# Substitutions in a nanobody against a RelE/ParE family toxin

The target is a type II toxin-antitoxin system RelE/ParE family toxin from Roseateles.

Target sequence: MRFALSTQAFHDLAAILDRIRAENPLAAERYGRLFRRTFGTLAAMPGIGTRADGAGTLEFTFQRNYRIVYRPAGSTIWITRVVHVARMRSHALGSG

Starting nanobody, numbered sequentially rather than by an antibody scheme: EVQLVESGGGLVQAGGSLRLSCVASGITFNDGISAWYRQPPGNERDWVATIEAGTTDYADSVKGRFTVSRDNAKNTLYLQMNSLEPEDTATYYCWDGRFLIWGQGTLVTVSS

Predicted starting complex, target first:
């Protein structure tokens, strides 16, 4: 399998890595590489995540601080959201 | 090493036009998602435009004035900016789903 980013996940990652870069540019580069590696791992082994609320939707915790939400569809793993754990409360439960 | 390098910024009067370029190295653009963002002085980085497989979308504030395009043969993402307004003053950045690394951006200053 291969991975793809939804539009929202694409923007989620842009905001996350910009925030990290503002504090530590080298950390932002490291996290960018780790995210890509993790997406590749999820594409190779989609079952290592846990079931989420939606049918066919899975979650994987990245570095204790981020939740990667993804969904297998055919030969592609769709990364649908990447959210900071603490910020999930501000978006109200049920619509991530 | 993977890099995105933005260029084409500068000083322009209101009503003018600029074309920004974002050249990728170390990896190639494809039909995936690429975007332009901008950061006005003292403000957060805001989304401007997105292109995915020829389909484009724009923030309301730039719709009708800006056009995003991509030339995969030149490994370059473009932003054509017309009818520029002082509120368009910002540092402009490109972003691509496979790079996940921000560059230094290119400054656009629109004077009244």
């Amino acid at each position: 399998m291969r991975f793809a980013l939804s539009t929202q996940a694409f923007h989620d990652l842009a905001a996350i890595l910009d925030r990290i870069r503002a504090e530590n540019p080298l950390a932002a580069e490291r996290y960018g590489r780790l995210f890509r590696r993790t997406f590749g791992t999820l594409a190779a082994m989609p079952g290592i995540g846990t079931r989420a609320d939606g049918a066919g939707t899975l979650e994987f915790t990245f570095q204790r601080n981020y939740r990667i939400v993804y969904r297998p569809a055919g030969s592609t793993i769709w990364i649908t959201r990447v959210v900071h754990v603490a910020r999930m409360r501000s978006h109200a439960l049920g619509s991530g | 090493e993977v890099q995105l390098v933005e260029s084409g910024g500068g000083l322009v009067q209101a009503g003018g036009s600029l074309r920004l370029s974002c050249v990728a190295s170390g990896i190639t653009f494809n039909d995936g998602i690429s975007a332009w963002y901008r950061q006005p002085p003292g403000n957060e980085r805001d989304w401007v435009a997105t292109i995915e497989a020829g389909t484009t979308d724009y923030a309301d504030s730039v719709k009708g004035r800006f056009t995003v395009s991509r030339d995969n043969a030149k490994n370059t993402l473009y932003l054509q900016m017309n009818s520029l307004e002082p509120e368009d003053t910002a540092t402009y950045y490109c972003w691509d789903g496979r790079f996940l690394i921000w560059g230094q951006g290119t400054l656009v200053t629109v004077s009244s």

All structures here are computed, and every effect on binding is an estimate that no experiment has tested.

## Step 1: W95V

The starting nanobody is our first parent sequence. Its W95, in CDR3, lies against target F10, L13, A14 and L17 and hydrogen-bonds to the F10 backbone. Predicted outcome for W95V: a large loss of affinity.

The variant has no reliable modeled placement on the target. Valine is hydrophobic too, but probably far too small to cover this stretch of helix.

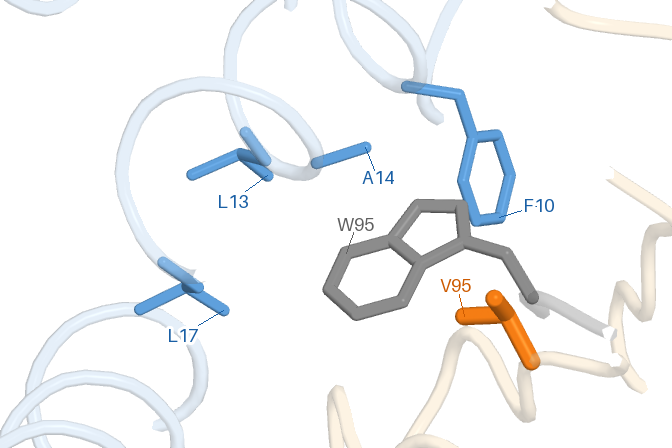
W95V beside target F10, L13, A14 and L17, with the old side chain gray, the new one orange and target residues blue. Only one of the repeated predictions is pictured each time, with dashes for its possible hydrogen bonds; the discussion ignores those that don't recur across predictions.

## Step 2: L100I

Further along CDR3, L100 nestles against target L13, G32 and R36. With L100I installed, the binder is predicted to prove far inferior to the parent sequence.

No dependable complex emerges. Isoleucine matches leucine in size but branches closer to the backbone, so the site appears sensitive to shape.

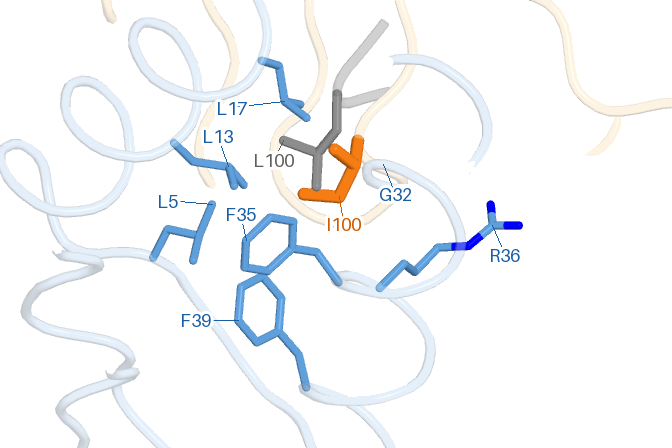
L100I among target L5, L13, L17, G32, F35, R36 and F39.

## Step 3: T50Y

T50, in CDR2, only grazes target H11. Here's what T50Y is predicted to do to this binder: it lowers affinity sharply.

The binding arrangement becomes uncertain, leaving no new contacts to interpret. One possibility is that a space adequate for threonine cannot hold an aromatic ring.

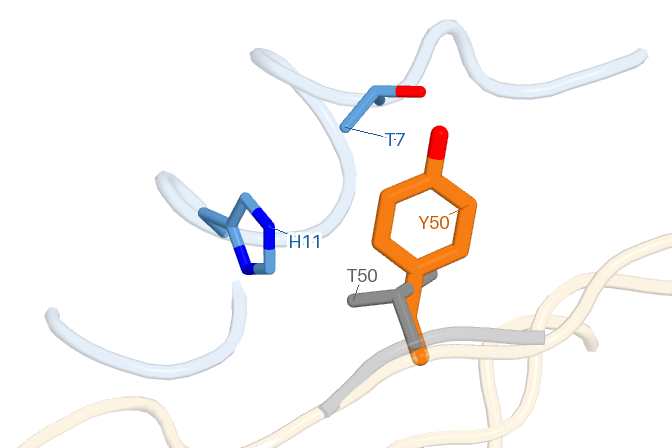
T50Y overlaid on the parent complex near target T7 and H11.

## Step 4: L100Y

This substitution puts tyrosine in place of the CDR3 leucine that meets target L13, G32 and R36. Predicted outcome for L100Y: a steep drop in affinity.

The nanobody cannot be placed with confidence. A long, rigid side chain may crowd the site, and burying its hydroxyl without a partner would add a cost.

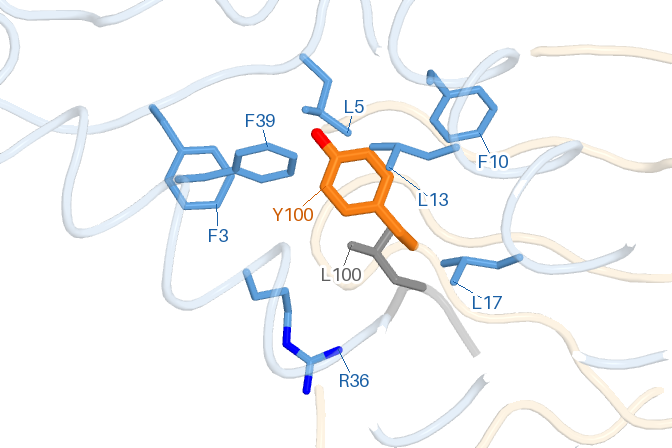
L100Y overlaid on the parent complex, with target residues including L13, R36 and F39.

## Step 5: G97V

G97, in CDR3, makes only glancing contact with target L5 and F10. With G97V installed, we expect a much poorer binder.

There is no trustworthy bound structure to inspect. Glycine fits tight spaces and adopts backbone angles that valine disfavors, and either property could matter in this loop.

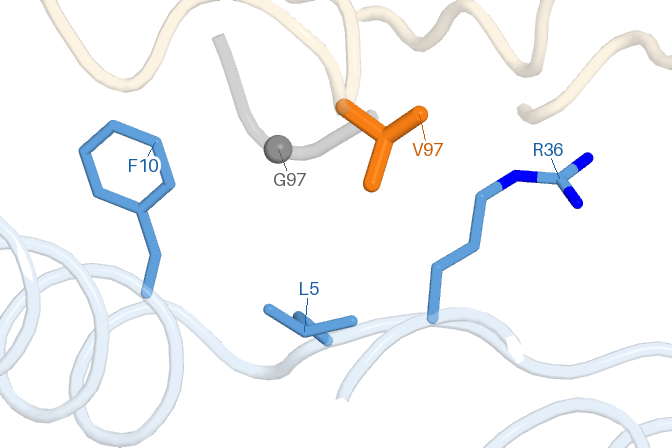
G97V near target L5, F10 and R36.

## Step 6: D96P

The neighboring CDR3 residue, D96, just brushes target F10. Here's what D96P does in the prediction: it greatly lowers affinity.

The modeled complex is unreliable. Proline restricts the backbone and removes its amide hydrogen, which may distort the segment that presents binder W95.

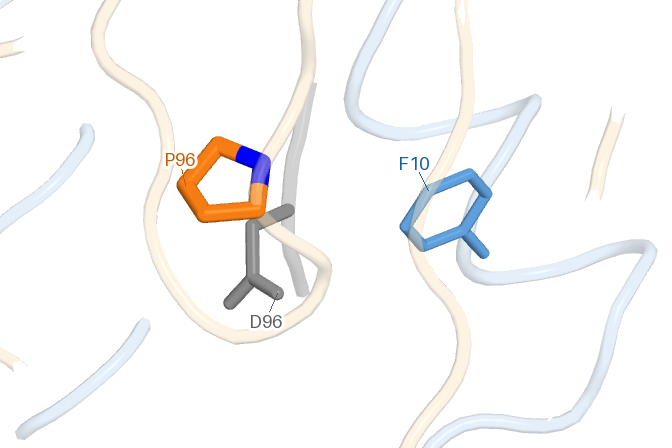
D96P overlaid on the parent complex beside target F10.

## Step 7: D96T

Now threonine replaces the same aspartate, with its faint contact to target F10. Predicted outcome for D96T: a loss of affinity.

T96 touches F10 just as lightly, while binder F99 gains contact with target R36. These contacts do not explain the loss; perhaps aspartate supports the loop's shape in a way neither threonine nor proline can. The starting nanobody remains the parent sequence.

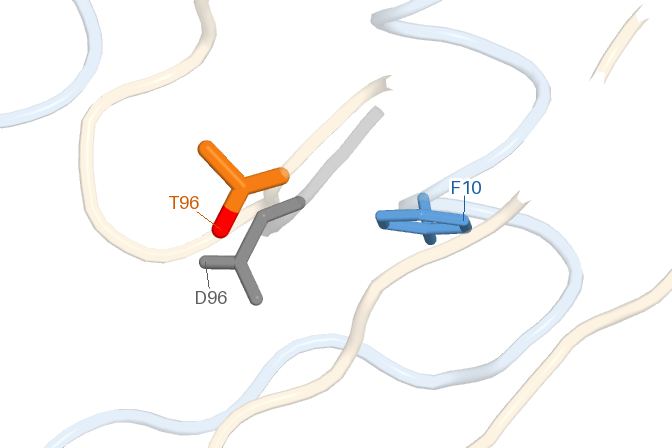
D96T beside target F10.

## Step 8: I33M

In CDR1, I33 rests against target F10. With I33M installed, the binder is predicted to prove superior, and this variant becomes the parent sequence.

M33 keeps the F10 contact and also reaches target T7, about one helical turn away. Methionine's longer, flexible side chain probably helps by covering more of the helix face.

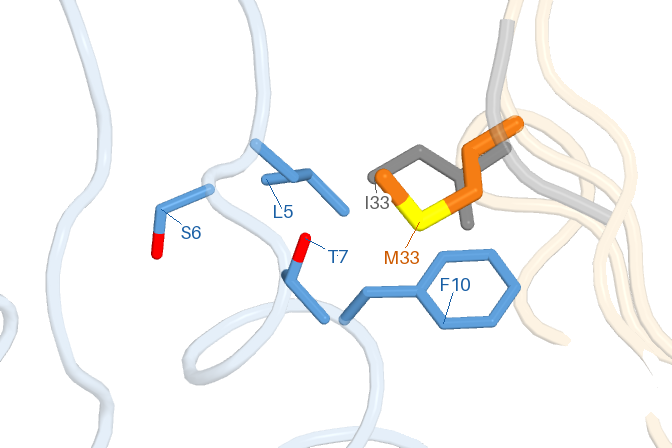
I33M with target L5, S6, T7 and F10.

## Step 9: R98F

R98, in CDR3, has only marginal contact with target R36. Here's what R98F is expected to do: it raises affinity. The substitution joins I33M in the parent sequence.

F98 lies against R36 and hydrogen-bonds to it through the binder backbone, and binder F99 also settles against R36. Removing a positive charge near the target's arginine is a plausible reason for the gain, and the closer packing may contribute.

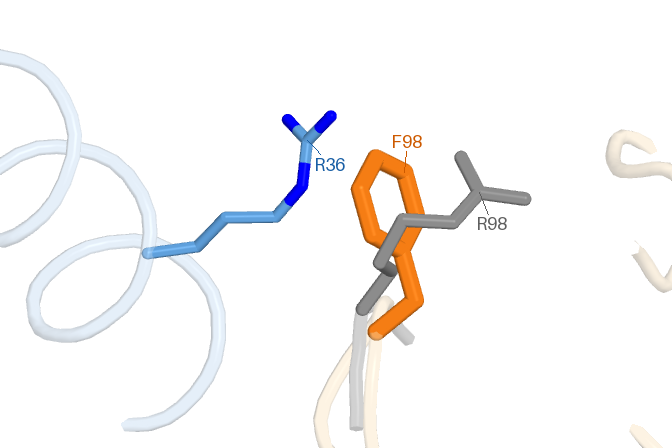
R98F beside target R36.

## Step 10: S34I

S34, in CDR1, scarcely reaches target F10. Predicted outcome for S34I: a gain of affinity. The parent sequence now carries I33M+S34I+R98F.

I34 has equally little contact with F10, so the interface offers no direct explanation. This position usually faces a nanobody's core, where a hydrophobic side chain might steady the strand bearing binder M33 and A35, both of which contact F10.

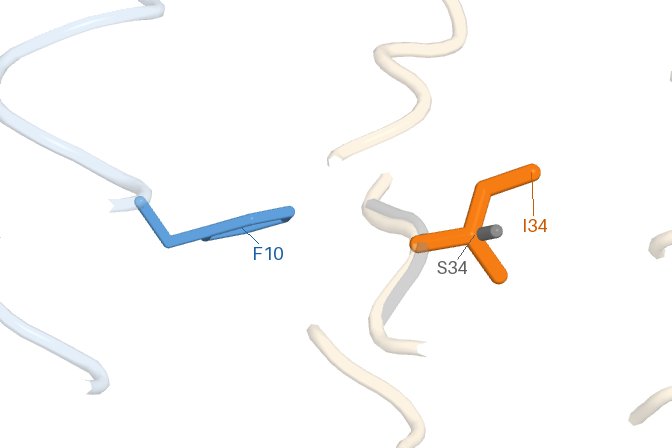
S34I near target F10.

## Step 11: F98L

In the model of the current parent sequence, CDR3 residue F98 only skims target R36, a looser contact than in step 9. With F98L installed, the binder is predicted to be roughly equivalent, so the parent sequence keeps F98.

L98 also skims R36. An aromatic ring seems unnecessary here, which fits the idea that removing arginine is what matters.

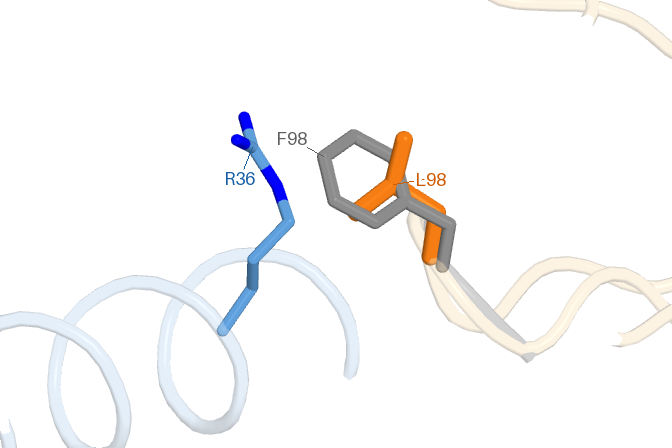
F98L beside target R36.

## Step 12: F99W

Next in CDR3, F99 lightly touches target G32 and R36. Here's what F99W does to predicted affinity: it leaves it about unchanged. The substitution is not carried forward.

W99 retains only the slight R36 contact. The larger ring apparently finds no additional surface to bury.

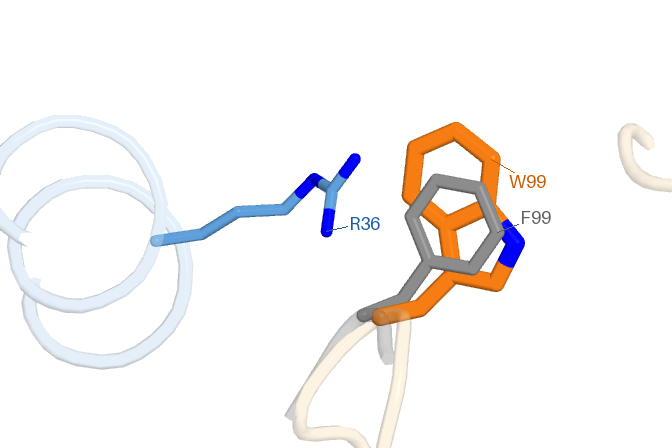
F99W beside target R36.

## Step 13: F99Y

Tyrosine adds a hydroxyl to binder F99, at the fringe of target G32 and R36. Predicted outcome for F99Y: essentially no change in affinity, and the parent sequence stands.

Like tryptophan, Y99 merely grazes R36. The position seems peripheral enough to accept any of these aromatic side chains.

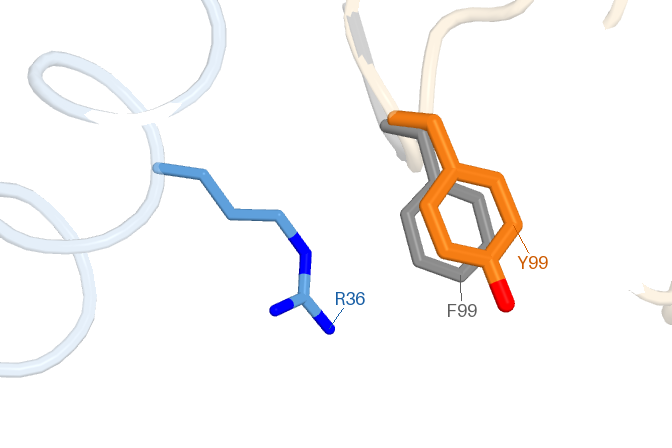
F99Y beside target R36.

## Step 14: F98I

We return to binder F98 and its slight contact with target R36. With F98I installed, we expect a comparable binder, and F98 stays.

The I98 backbone hydrogen-bonds to R36, while the backbone of binder G103 loses its hydrogen bond to target R21. The two changes may offset each other, or neither may count for much.

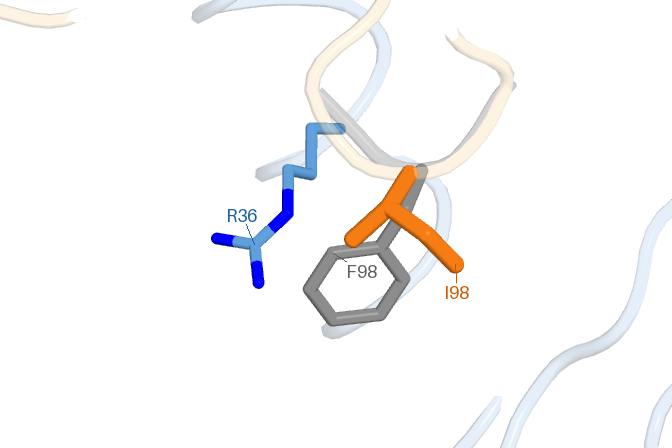
F98I beside target R36.

## Step 15: L100F

In the current parent sequence, CDR3 residue L100 fits against target L13, G32, F35 and R36. Here's what L100F is predicted to do: it lowers affinity, so leucine is retained.

F100 keeps those partners and adds target L5 and F39, but binder M33 loses its packing against target T7. The ring may wedge between the helices and shift the nanobody. Touching more residues at one position need not improve the interface as a whole.

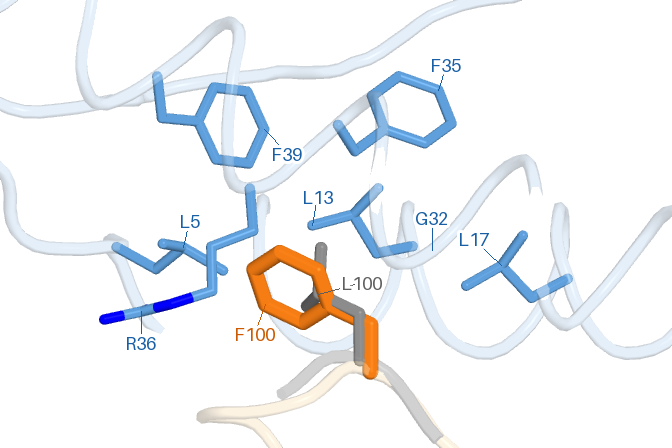
L100F among target L5, L13, L17, G32, F35, R36 and F39.

## Step 16: F98W

Tryptophan enlarges the ring of binder F98, which sits just within reach of target R36. Predicted outcome for F98W: no appreciable change in affinity. The parent sequence is unaltered.

W98 leans against target F3. That new contact may be too exposed to contribute much, consistent with the tolerance for leucine and isoleucine here.

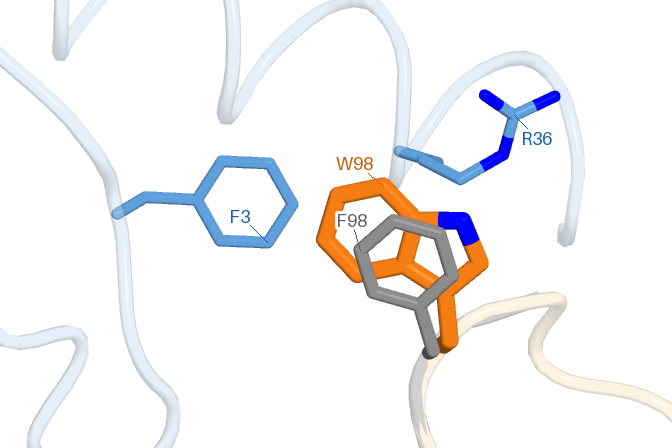
F98W with target F3 and R36.

## Step 17: G97Y

This step places an aromatic side chain at G97, where CDR3 passes lightly over target L5 and F10. With G97Y installed, the binder is predicted to prove far inferior.

As with valine, no convincing bound arrangement results. Two quite different replacements behave alike, suggesting that the loop depends on glycine's small size or backbone freedom.

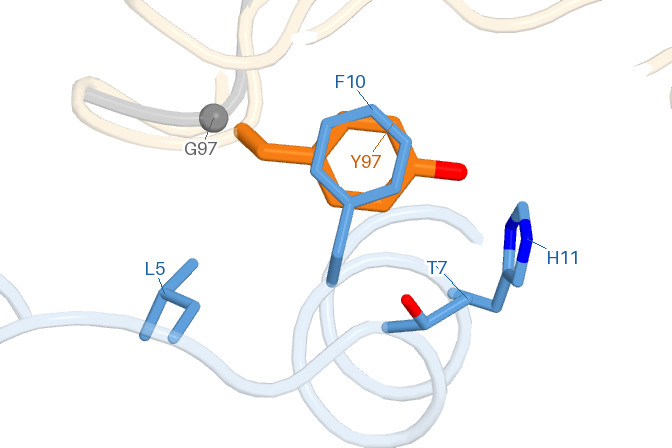
G97Y overlaid on the parent complex near target L5, T7, F10 and H11.

## Step 18: L100S

Serine replaces the CDR3 leucine lodged against target L13, G32, F35 and R36. Here's what L100S does to computed affinity: it lowers it drastically.

The nanobody's position becomes uncertain. A small polar side chain probably leaves this largely hydrophobic site unfilled. Together with isoleucine, tyrosine and phenylalanine, it suggests that both leucine's shape and its nonpolar character matter.

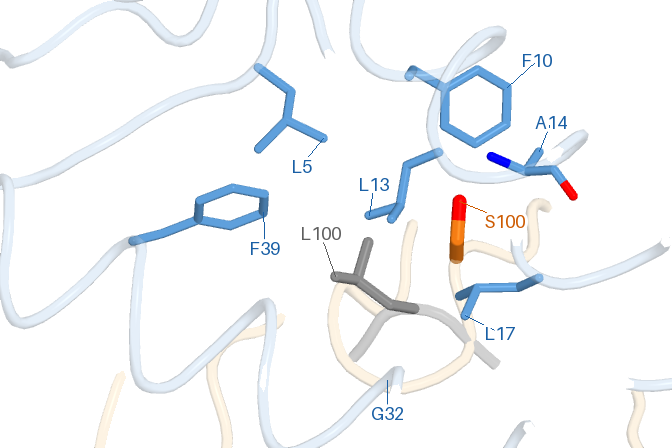
L100S with target residues including L13, L17, G32 and F39.

## Step 19: W95F

CDR3 residue W95 still covers target F10, L13, A14 and L17 and hydrogen-bonds to the F10 backbone. Predicted outcome for W95F: about the same affinity, so the parent sequence keeps tryptophan.

F95 preserves the packing but lacks the hydrogen bond, and binder Y37 gains contact with F10. Set beside W95V, made in an earlier parent sequence, this suggests that broad aromatic coverage matters more than the hydrogen bond.

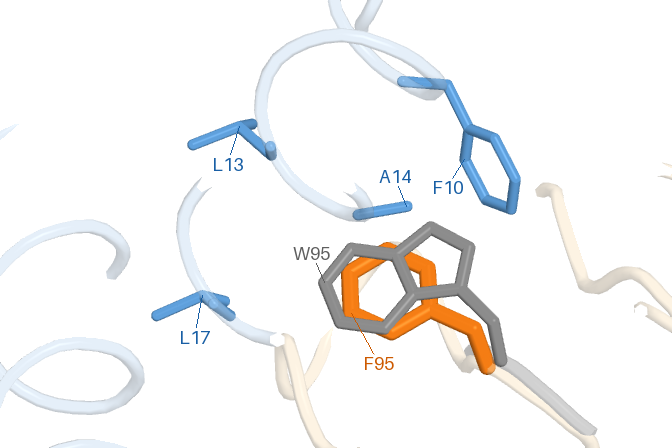
W95F beside target F10, L13, A14 and L17.

## The resulting design

The best design is I33M+S34I+R98F. It has a confidently modeled interface and is predicted to bind far better than the starting nanobody.

Final sequence: EVQLVESGGGLVQAGGSLRLSCVASGITFNDGMIAWYRQPPGNERDWVATIEAGTTDYADSVKGRFTVSRDNAKNTLYLQMNSLEPEDTATYYCWDGFFLIWGQGTLVTVSS

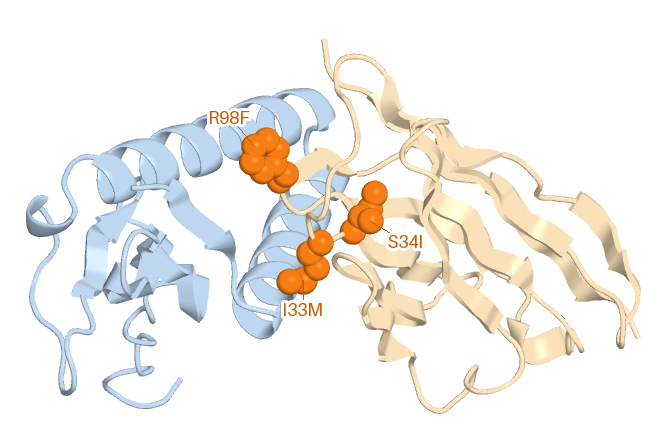
The whole final complex, with the target pale blue, the binder pale orange and the side chains of I33M+S34I+R98F as orange spheres.

## What this target wants from a binder

The predictions favor a closely fitted hydrophobic surface against two helical stretches of the target, T7 to R21 and E29 to F39. In the binder's CDR3, that means tryptophan or phenylalanine at 95, aspartate at 96, glycine at 97 and leucine at 100. In CDR1, they favor methionine at 33, spanning target T7 and F10, and isoleucine at 34, possibly as internal support.

The binder's framework also carries the modeled interface, although no step tests these positions. Y37 hydrogen-bonds to target H11, W47 rests against that histidine, and R45 forms a salt bridge with target D18. Binder W102 covers target A14, L17, D18 and R21, and the G103 backbone hydrogen-bonds to R21.

Binder positions 98 and 99 are more permissive. Phenylalanine is favored over arginine at 98, with leucine, isoleucine and tryptophan doing about as well, while 99 accepts each aromatic residue tried.

The predictions argue against shrinking binder residue 95 to valine, putting proline or threonine at 96, adding bulk at 50 or 97, or exchanging L100, even for its isomer.